The target is the nitrite reductase (NADH) small subunit from Actinomycetes.

Target sequence: MTVELRVPEGWLTVCELSALIPGRGVAALLPDGSQAAVFVDRAGRPYAIANQDPFTGAQVLSRGLVGTVAGRAFVASPLLKQRFDLESGRCLDHDEVAVRTYPVRTAATSAAR

Starting minibinder sequence: GKKVKLPPSSKFPSKEEREKMLAKIKQSEIFQNMSEKEQKEVERDFKEIFPDDGGGQRVFYNGLEVEFINQ

Predicted structure:
Amino acid sequence: MTVELRVPEGWLTVCELSALIPGRGVAALLPDGSQAAVFVDRAGRPYAIANQDPFTGAQVLSRGLVGTVAGRAFVASPLLKQRFDLESGRCLDHDEVAVRTYPVRTAATSAAR
Amino acid sequence: GKKVKLPPSSKFPSKEEREKMLAKIKQSEIFQNMSEKEQKEVERDFKEIFPDDGGGQRVFYNGLEVEFINQ
């Protein structure tokens, strides 16, 4: 199983699903020069949001602490601890702030390369 | 052999860029409303996130795990 996210060029392979540890994000370098933060939950559902924390400008959301609130997954930024909903990208601590989300899926692992 | 051409965003921020980031963080309302203890913890945590040796987070490019490169 691979984790893929959608960019204008199509579905981009990020990594094997087995490389992700629930609660531990990774960064994905994208063709347009931006970065995504990619997470998985315990059921194997992937999430992808922007890696940039909008309050600091730092590319660090993949290093944040993952939690749940009212059944919804979030990541808390490592520095200022602002929480971002992993499905919507909305900041739970500041209503007018959000980060980009990416369509993301798991897919059967292709052969070769 | 295989070659991976890394995008411009693969660079680890320079010392100057990290200092500017920290200065911006310290000017934020969120930081200024923190206690002195919490503010010191943010400064310590910043060095752990951006260690001087360039270590850090797991990074993937085109399906391959890579490291950030200084340069």

All structures and binding outcomes here come from computational prediction, not from measurement.

Trial 1 introduces Ile25→Leu/Ile49→Glu into the binder, and predicted affinity falls. Leu25 keeps the helix 1 contacts with target Thr56 and Leu80. In helix 3, Ile49 lies against target Arg63, Pro78 and Leu79, whereas Glu49 only forms a salt bridge to Arg63. The charge pair probably does not repay the lost nonpolar contact. The starting sequence remains the working design.

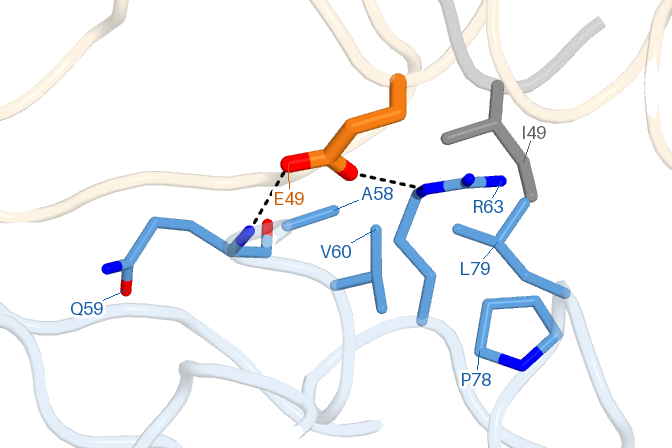
Ile49→Glu, with the old side chain gray, the new one orange, and target residues including Arg63, Pro78 and Leu79 blue. Here and below, any dashes link polar atoms that lie close in one sampled model; a bond that most other predictions lack is treated as absent in the text.

In trial 2, Tyr61→Leu/Gly63→Tyr lowers predicted affinity. Both sit in the loop after strand 1. Leu61 still meets target Leu29, and Tyr63 keeps glycine's backbone pairing with target Thr13 while adding hydrogen bonds to Val14 and Glu16. Elsewhere, binder Pro7 and Ser9 lose hold of target Leu29 and Gly33, which may outweigh the local gains.

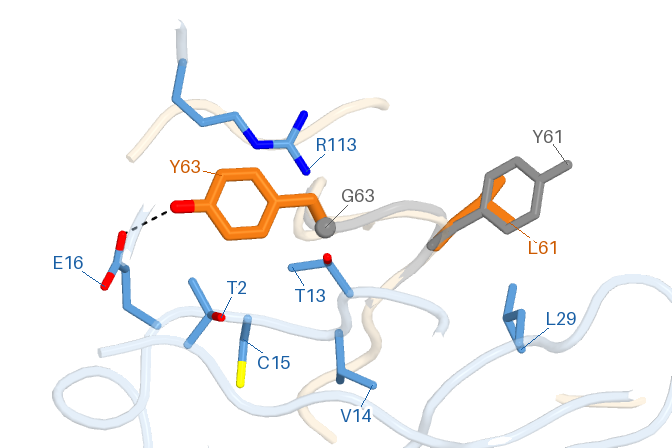
Tyr61→Leu/Gly63→Tyr beside target Thr13, Val14, Glu16 and Leu29.

Trial 3, Phe46→Val/Gln57→Tyr, leaves predicted affinity about level, and the pair is not kept. The smaller Val46 in helix 3 hardly reaches target Leu79, where the phenylalanine rested. Tyr57, in a loop, stays against target Arg63 but gives up glutamine's hydrogen bond to Ser62. Either these losses matter little or the mutations offset each other.

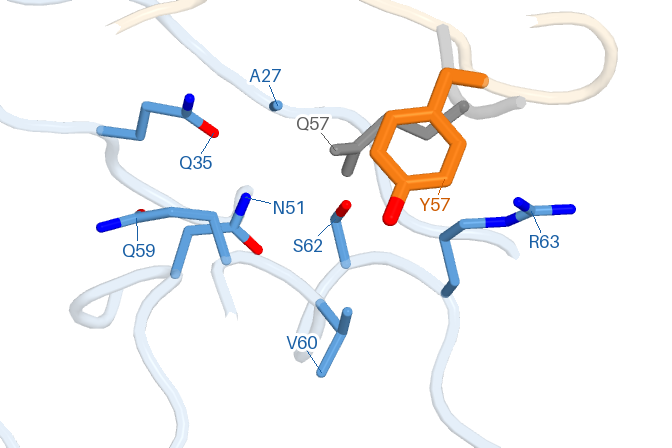
Gln57→Tyr near target Val60, Ser62 and Arg63.

With Val4→Tyr/Gly63→Ser in trial 4, predicted affinity falls. Binder position 4 has no stable contact with the target in either form. Ser63 retains the backbone pairing with target Thr13 and extends it to Val14, so the contacts do not explain the decline.

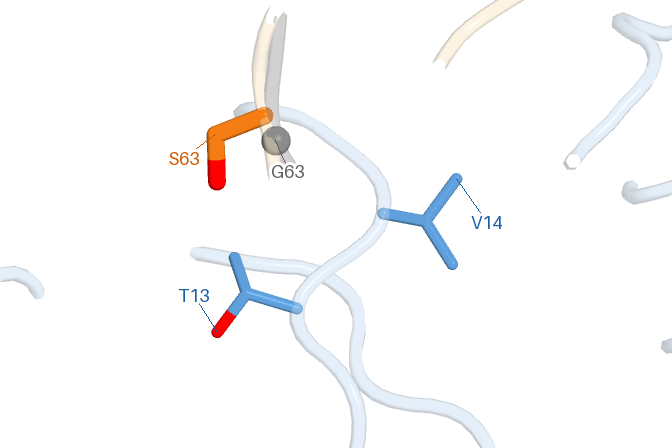
Gly63→Ser alongside target Thr13 and Val14.

Trial 5 makes Ile30→Asn/Phe60→Tyr, and predicted affinity drops. Ile30 in helix 2 nestles against target Phe55, Leu80 and Gln82, while the polar Asn30 only grazes the latter two. Tyr60 in strand 1 preserves phenylalanine's contacts with target Val14, Cys15 and Val26. Poorer packing at position 30 is a plausible cause, though the new hydroxyl at 60 may also carry a cost.

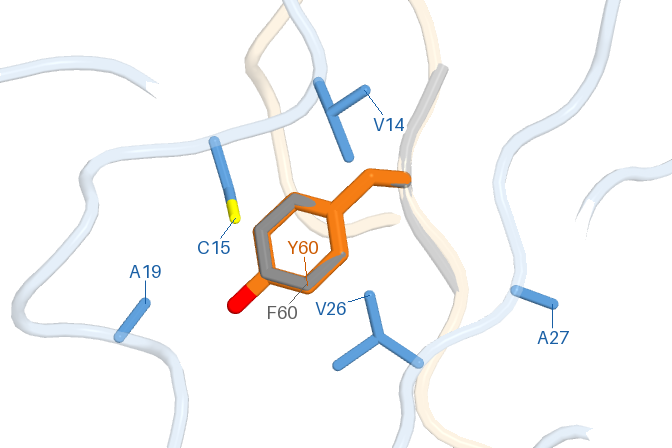
Phe60→Tyr among target Val14, Cys15 and Val26.

Trial 6 tests Ser28→Ile/Phe31→Ala. Predicted affinity falls sharply, and the binder can no longer be placed reliably on the target. Both original residues only brush target Leu80, so direct contacts explain little. Removing a large ring from helix 2 and replacing the loop serine just before it may disturb the binder's own fold.

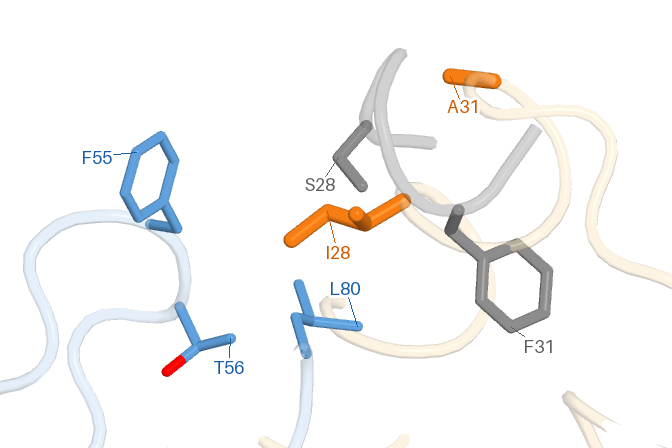
Ser28→Ile/Phe31→Ala with target Phe55, Thr56 and Leu80.

Ile30→Glu/Glu38→Ile, in trial 7, brings a steep fall in predicted affinity and leaves the bound arrangement uncertain. Binder Glu38 in helix 3 has no lasting target contact to lose. Glu30, however, would put a charge beside target Phe55 and Leu80, where shedding its water is likely to be costly.

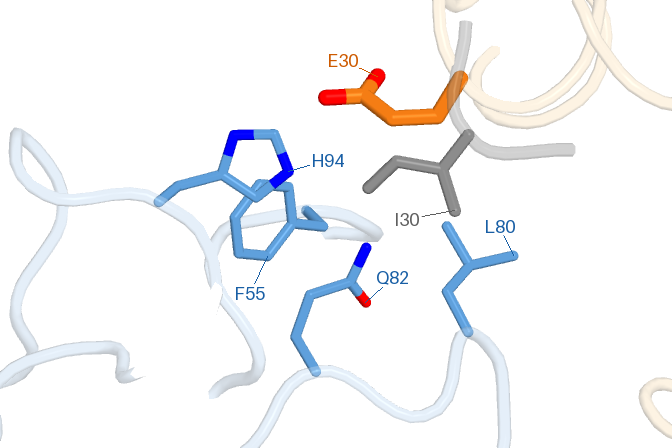
Ile30→Glu with target Phe55, Leu80, Gln82 and His94.

Trial 8 introduces Gly56→Trp/Gln57→Trp, and predicted affinity rises. In this loop before strand 1, Gly56 only skims target Arg63, whereas Trp56 rests on Gln59. Trp57 gives up the hydrogen bond to target Ser62 and sits loosely by Arg24 and Arg63. Next door, binder Arg58 gains a hydrogen bond to the backbone of target Gly25 but leaves Val26. Added surface or a reshaped loop could account for the gain. The double mutant becomes the working design.

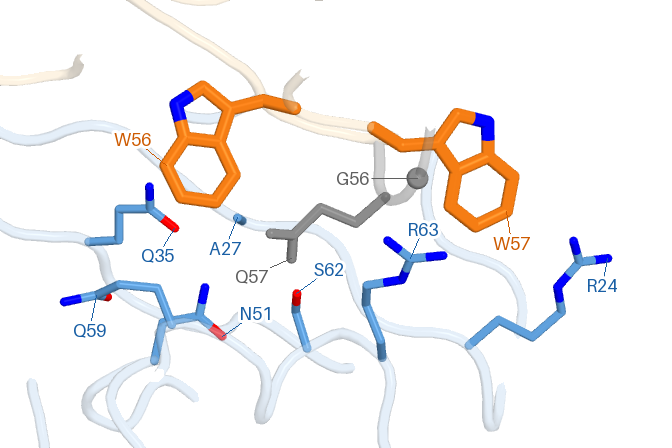
Gly56→Trp/Gln57→Trp near target Arg24, Gln59, Ser62 and Arg63.

In trial 9, Ile49→Val/Tyr61→Phe lowers predicted affinity relative to the new working design. Val49 keeps target Pro78 and Leu79 but trades packing against Arg63 for Val60, and Phe61 still touches target Leu29. Binder Met34 also parts from target Leu80. The shorter valine may change how the helices seat, though neither mutation is tested alone.

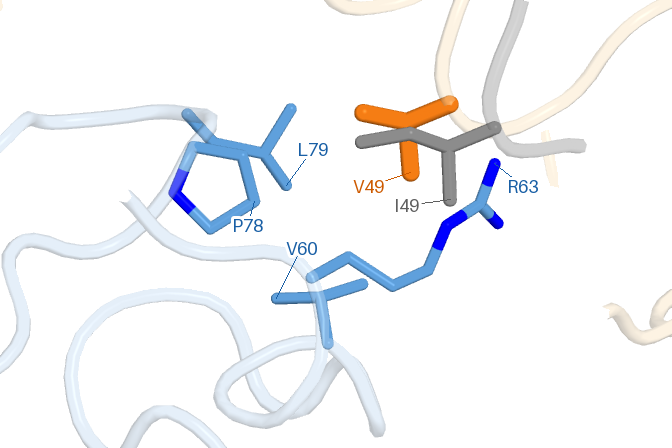
Ile49→Val beside target Val60, Arg63, Pro78 and Leu79.

Trial 10 pairs Ile49→Thr/Leu64→Asp, and predicted affinity falls a long way. Thr49 touches target Val60 and Leu79 but loses Pro78, while Asp64, like the leucine, scarcely reaches target Val14. Binder Met21 and Trp56 also come away from target Ala58 and Gln59. Both mutations put polar groups near nonpolar surface, so either could be responsible.

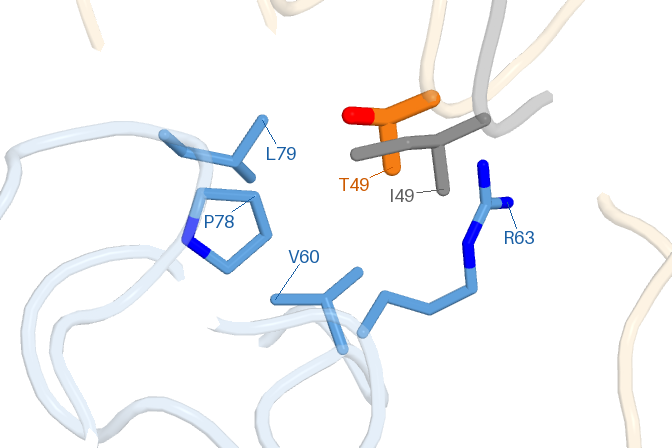
Ile49→Thr with target Val60, Arg63, Pro78 and Leu79.

With Ile25→Trp/Trp57→Asp in trial 11, predicted affinity plunges, and no dependable model of the complex emerges. Tryptophan may be too bulky for the place Ile25 occupies against target Thr56 and Leu80. Asp57 removes an aromatic ring from the loop, and any attraction to nearby target Arg24 and Arg63 does not rescue the pair.

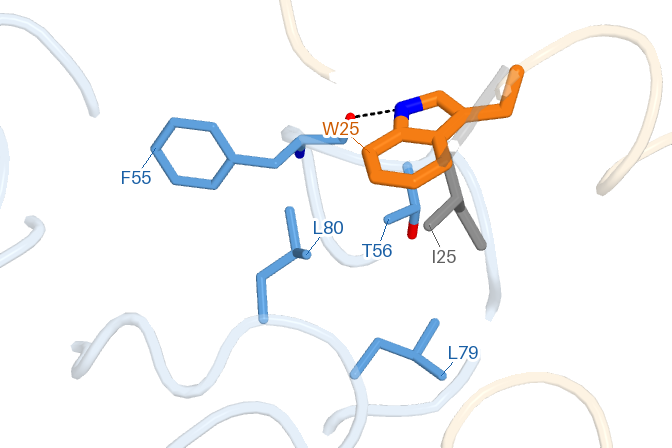
Ile25→Trp with target Phe55, Thr56, Leu79 and Leu80.

Trial 12 is Lys24→Asp/Arg58→Lys, and predicted affinity falls. Binder Arg58, despite lying close to the like charge of target Arg24, hydrogen bonds to the Gly25 backbone and pairs its own backbone with Ala27. Lys58 holds no consistent contact, suggesting that positive charge alone cannot replace arginine's guanidinium group. Asp24 in helix 1 loses only glancing contact with target Thr56 and Gly57.

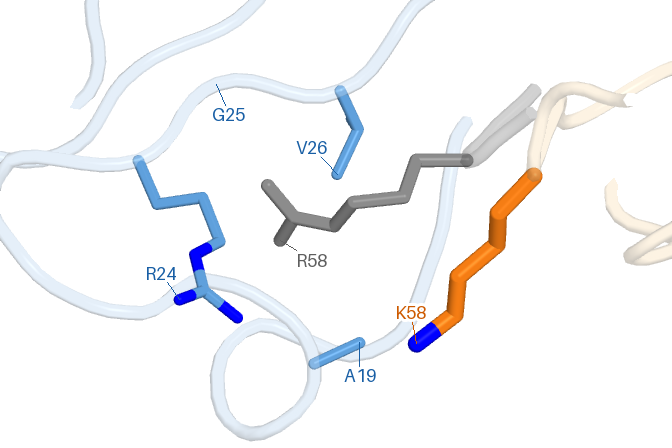
Arg58→Lys near target Ala19, Arg24, Gly25 and Val26.

Ile30→Leu/Phe60→Tyr, in trial 13, sends predicted affinity down. Leu30 keeps isoleucine's partners and adds target His94, while Tyr60 keeps the strand pairing and adds target Val14. These contacts offer no clear reason for the result. Tyr60 is shared with trial 5, hinting that its hydroxyl is poorly suited to this mostly nonpolar site.

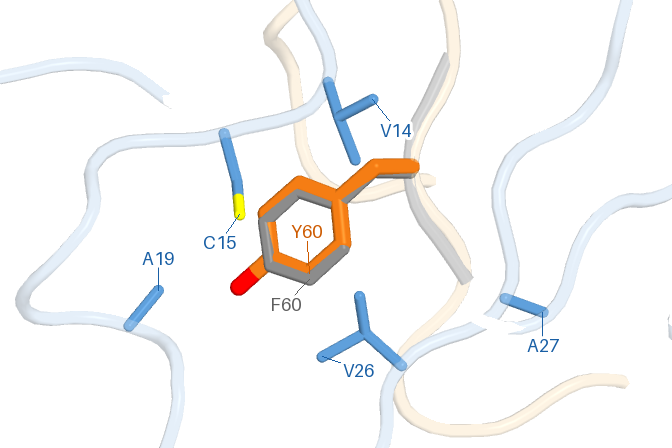
Phe60→Tyr beside target Val14, Cys15, Val26 and Ala27.

Trial 14 makes Phe60→Ile/Gly63→Thr, and predicted affinity falls sharply. Ile60 still lies against target Cys15 and Val26 but loses the backbone pairing with Leu29. Thr63 pairs with target Val14 in place of Thr13, and binder Trp56 and Arg58 let go of target Gln59 and Gly25. The two β-branched side chains may pull the strand and its flanking loops out of alignment.

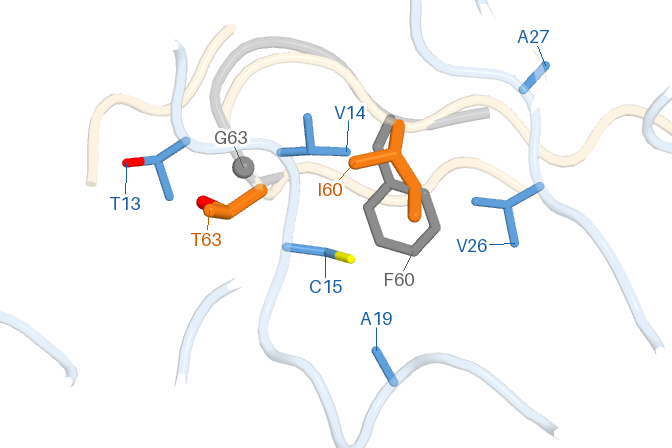
Phe60→Ile/Gly63→Thr along target Thr13, Val14, Cys15 and Val26.

In trial 15, Asp45→Asn/Trp56→Glu raises predicted affinity greatly. In helix 3, the Asp45 salt bridge to target Lys81 gives way to a hydrogen bond from Asn45 to the backbone of Pro78. Position 56 leaves target Gln59 and, as glutamate, bonds through its backbone to Arg63. Binder Ile49 releases that arginine, while Trp57 and Arg58 settle onto target Val60 and Val26. Better seating of both helix and loop may explain the rise, but the mutations' shares cannot be separated. Both join the working design.

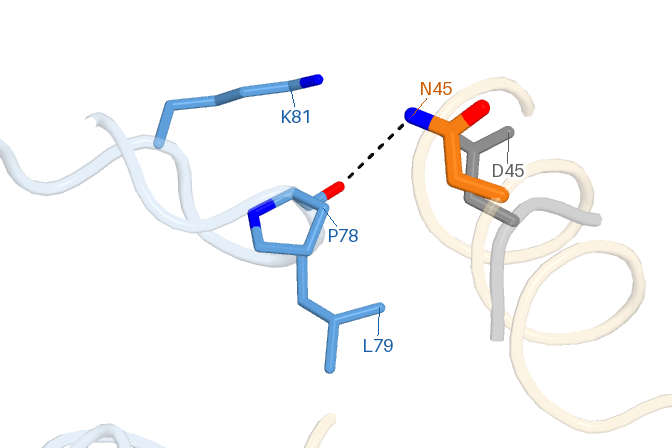
Asp45→Asn beside target Pro78, Leu79 and Lys81.

Trial 16 tests Glu19→Asp/Ile49→Val, and predicted affinity falls steeply. Binder position 19, in helix 1, makes no persistent target contact before or after. Val49 keeps target Pro78 and Leu79 and adds Val60, but binder Glu56 loses its backbone hydrogen bond to target Arg63. As in trial 9, shortening residue 49 may shift other parts of the interface, although aspartate could also weaken helix 1.

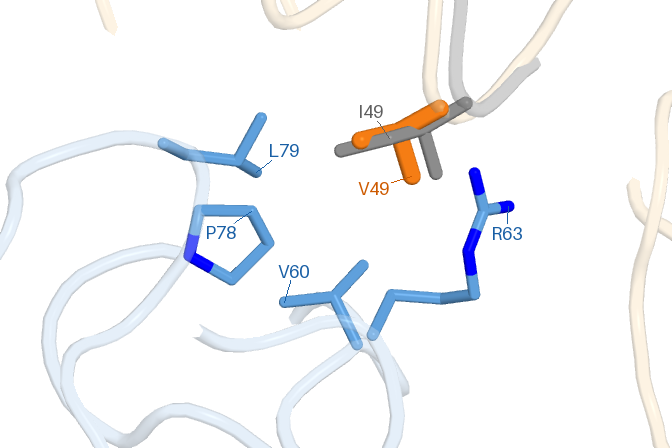
Ile49→Val among target Val60, Arg63, Pro78 and Leu79.

The best design overall is the one from trial 15, which differs from the start by Asp45→Asn/Gly56→Glu/Gln57→Trp. Its predicted affinity is far above that of the starting design, and its interface is modelled with confidence.

Final sequence: GKKVKLPPSSKFPSKEEREKMLAKIKQSEIFQNMSEKEQKEVERNFKEIFPDDGGEWRVFYNGLEVEFINQ

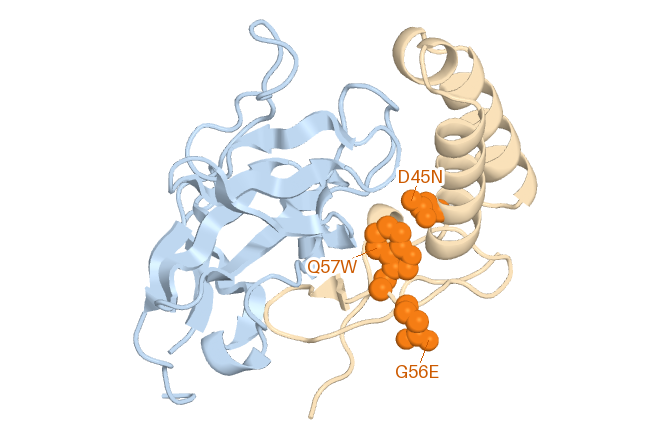
The whole final complex, with the target pale blue, the binder pale orange, and the side chains changed by Asp45→Asn/Gly56→Glu/Gln57→Trp as orange spheres.

The predictions favor a binder that combines strand pairing with closely fitted nonpolar packing, although the paired mutations make each single-position preference an inference. On the strand side, binder Arg58 and Phe60 pair with the backbone of target Ala27 and Leu29, Val59 and Tyr61 cover Leu29, and Gly63 pairs with Thr13. Arginine at 58, phenylalanine at 60 and glycine at 63 are preferred over the alternatives tried.

On the helical side, binder Ile25, Ile30 and Ile49 cover target Phe55, Thr56 and Pro78 through Leu80, supported by Phe31 and Met34. Isoleucine is favored at all three positions, even over leucine at 25 and 30 or valine at 49. The predicted gains come at nearby sites: a neutral amide at binder position 45 that bonds to the target Pro78 backbone, and a Glu56–Trp57 loop that engages target Arg63 and Val60.

The predictions disfavor polar or charged replacements for Ile30 and Ile49, and probably a bulky ring at binder position 25 or loss of the ring at 31. An extra contact or salt bridge is not enough on its own to raise predicted affinity, so each should be weighed against what shifts elsewhere in the interface.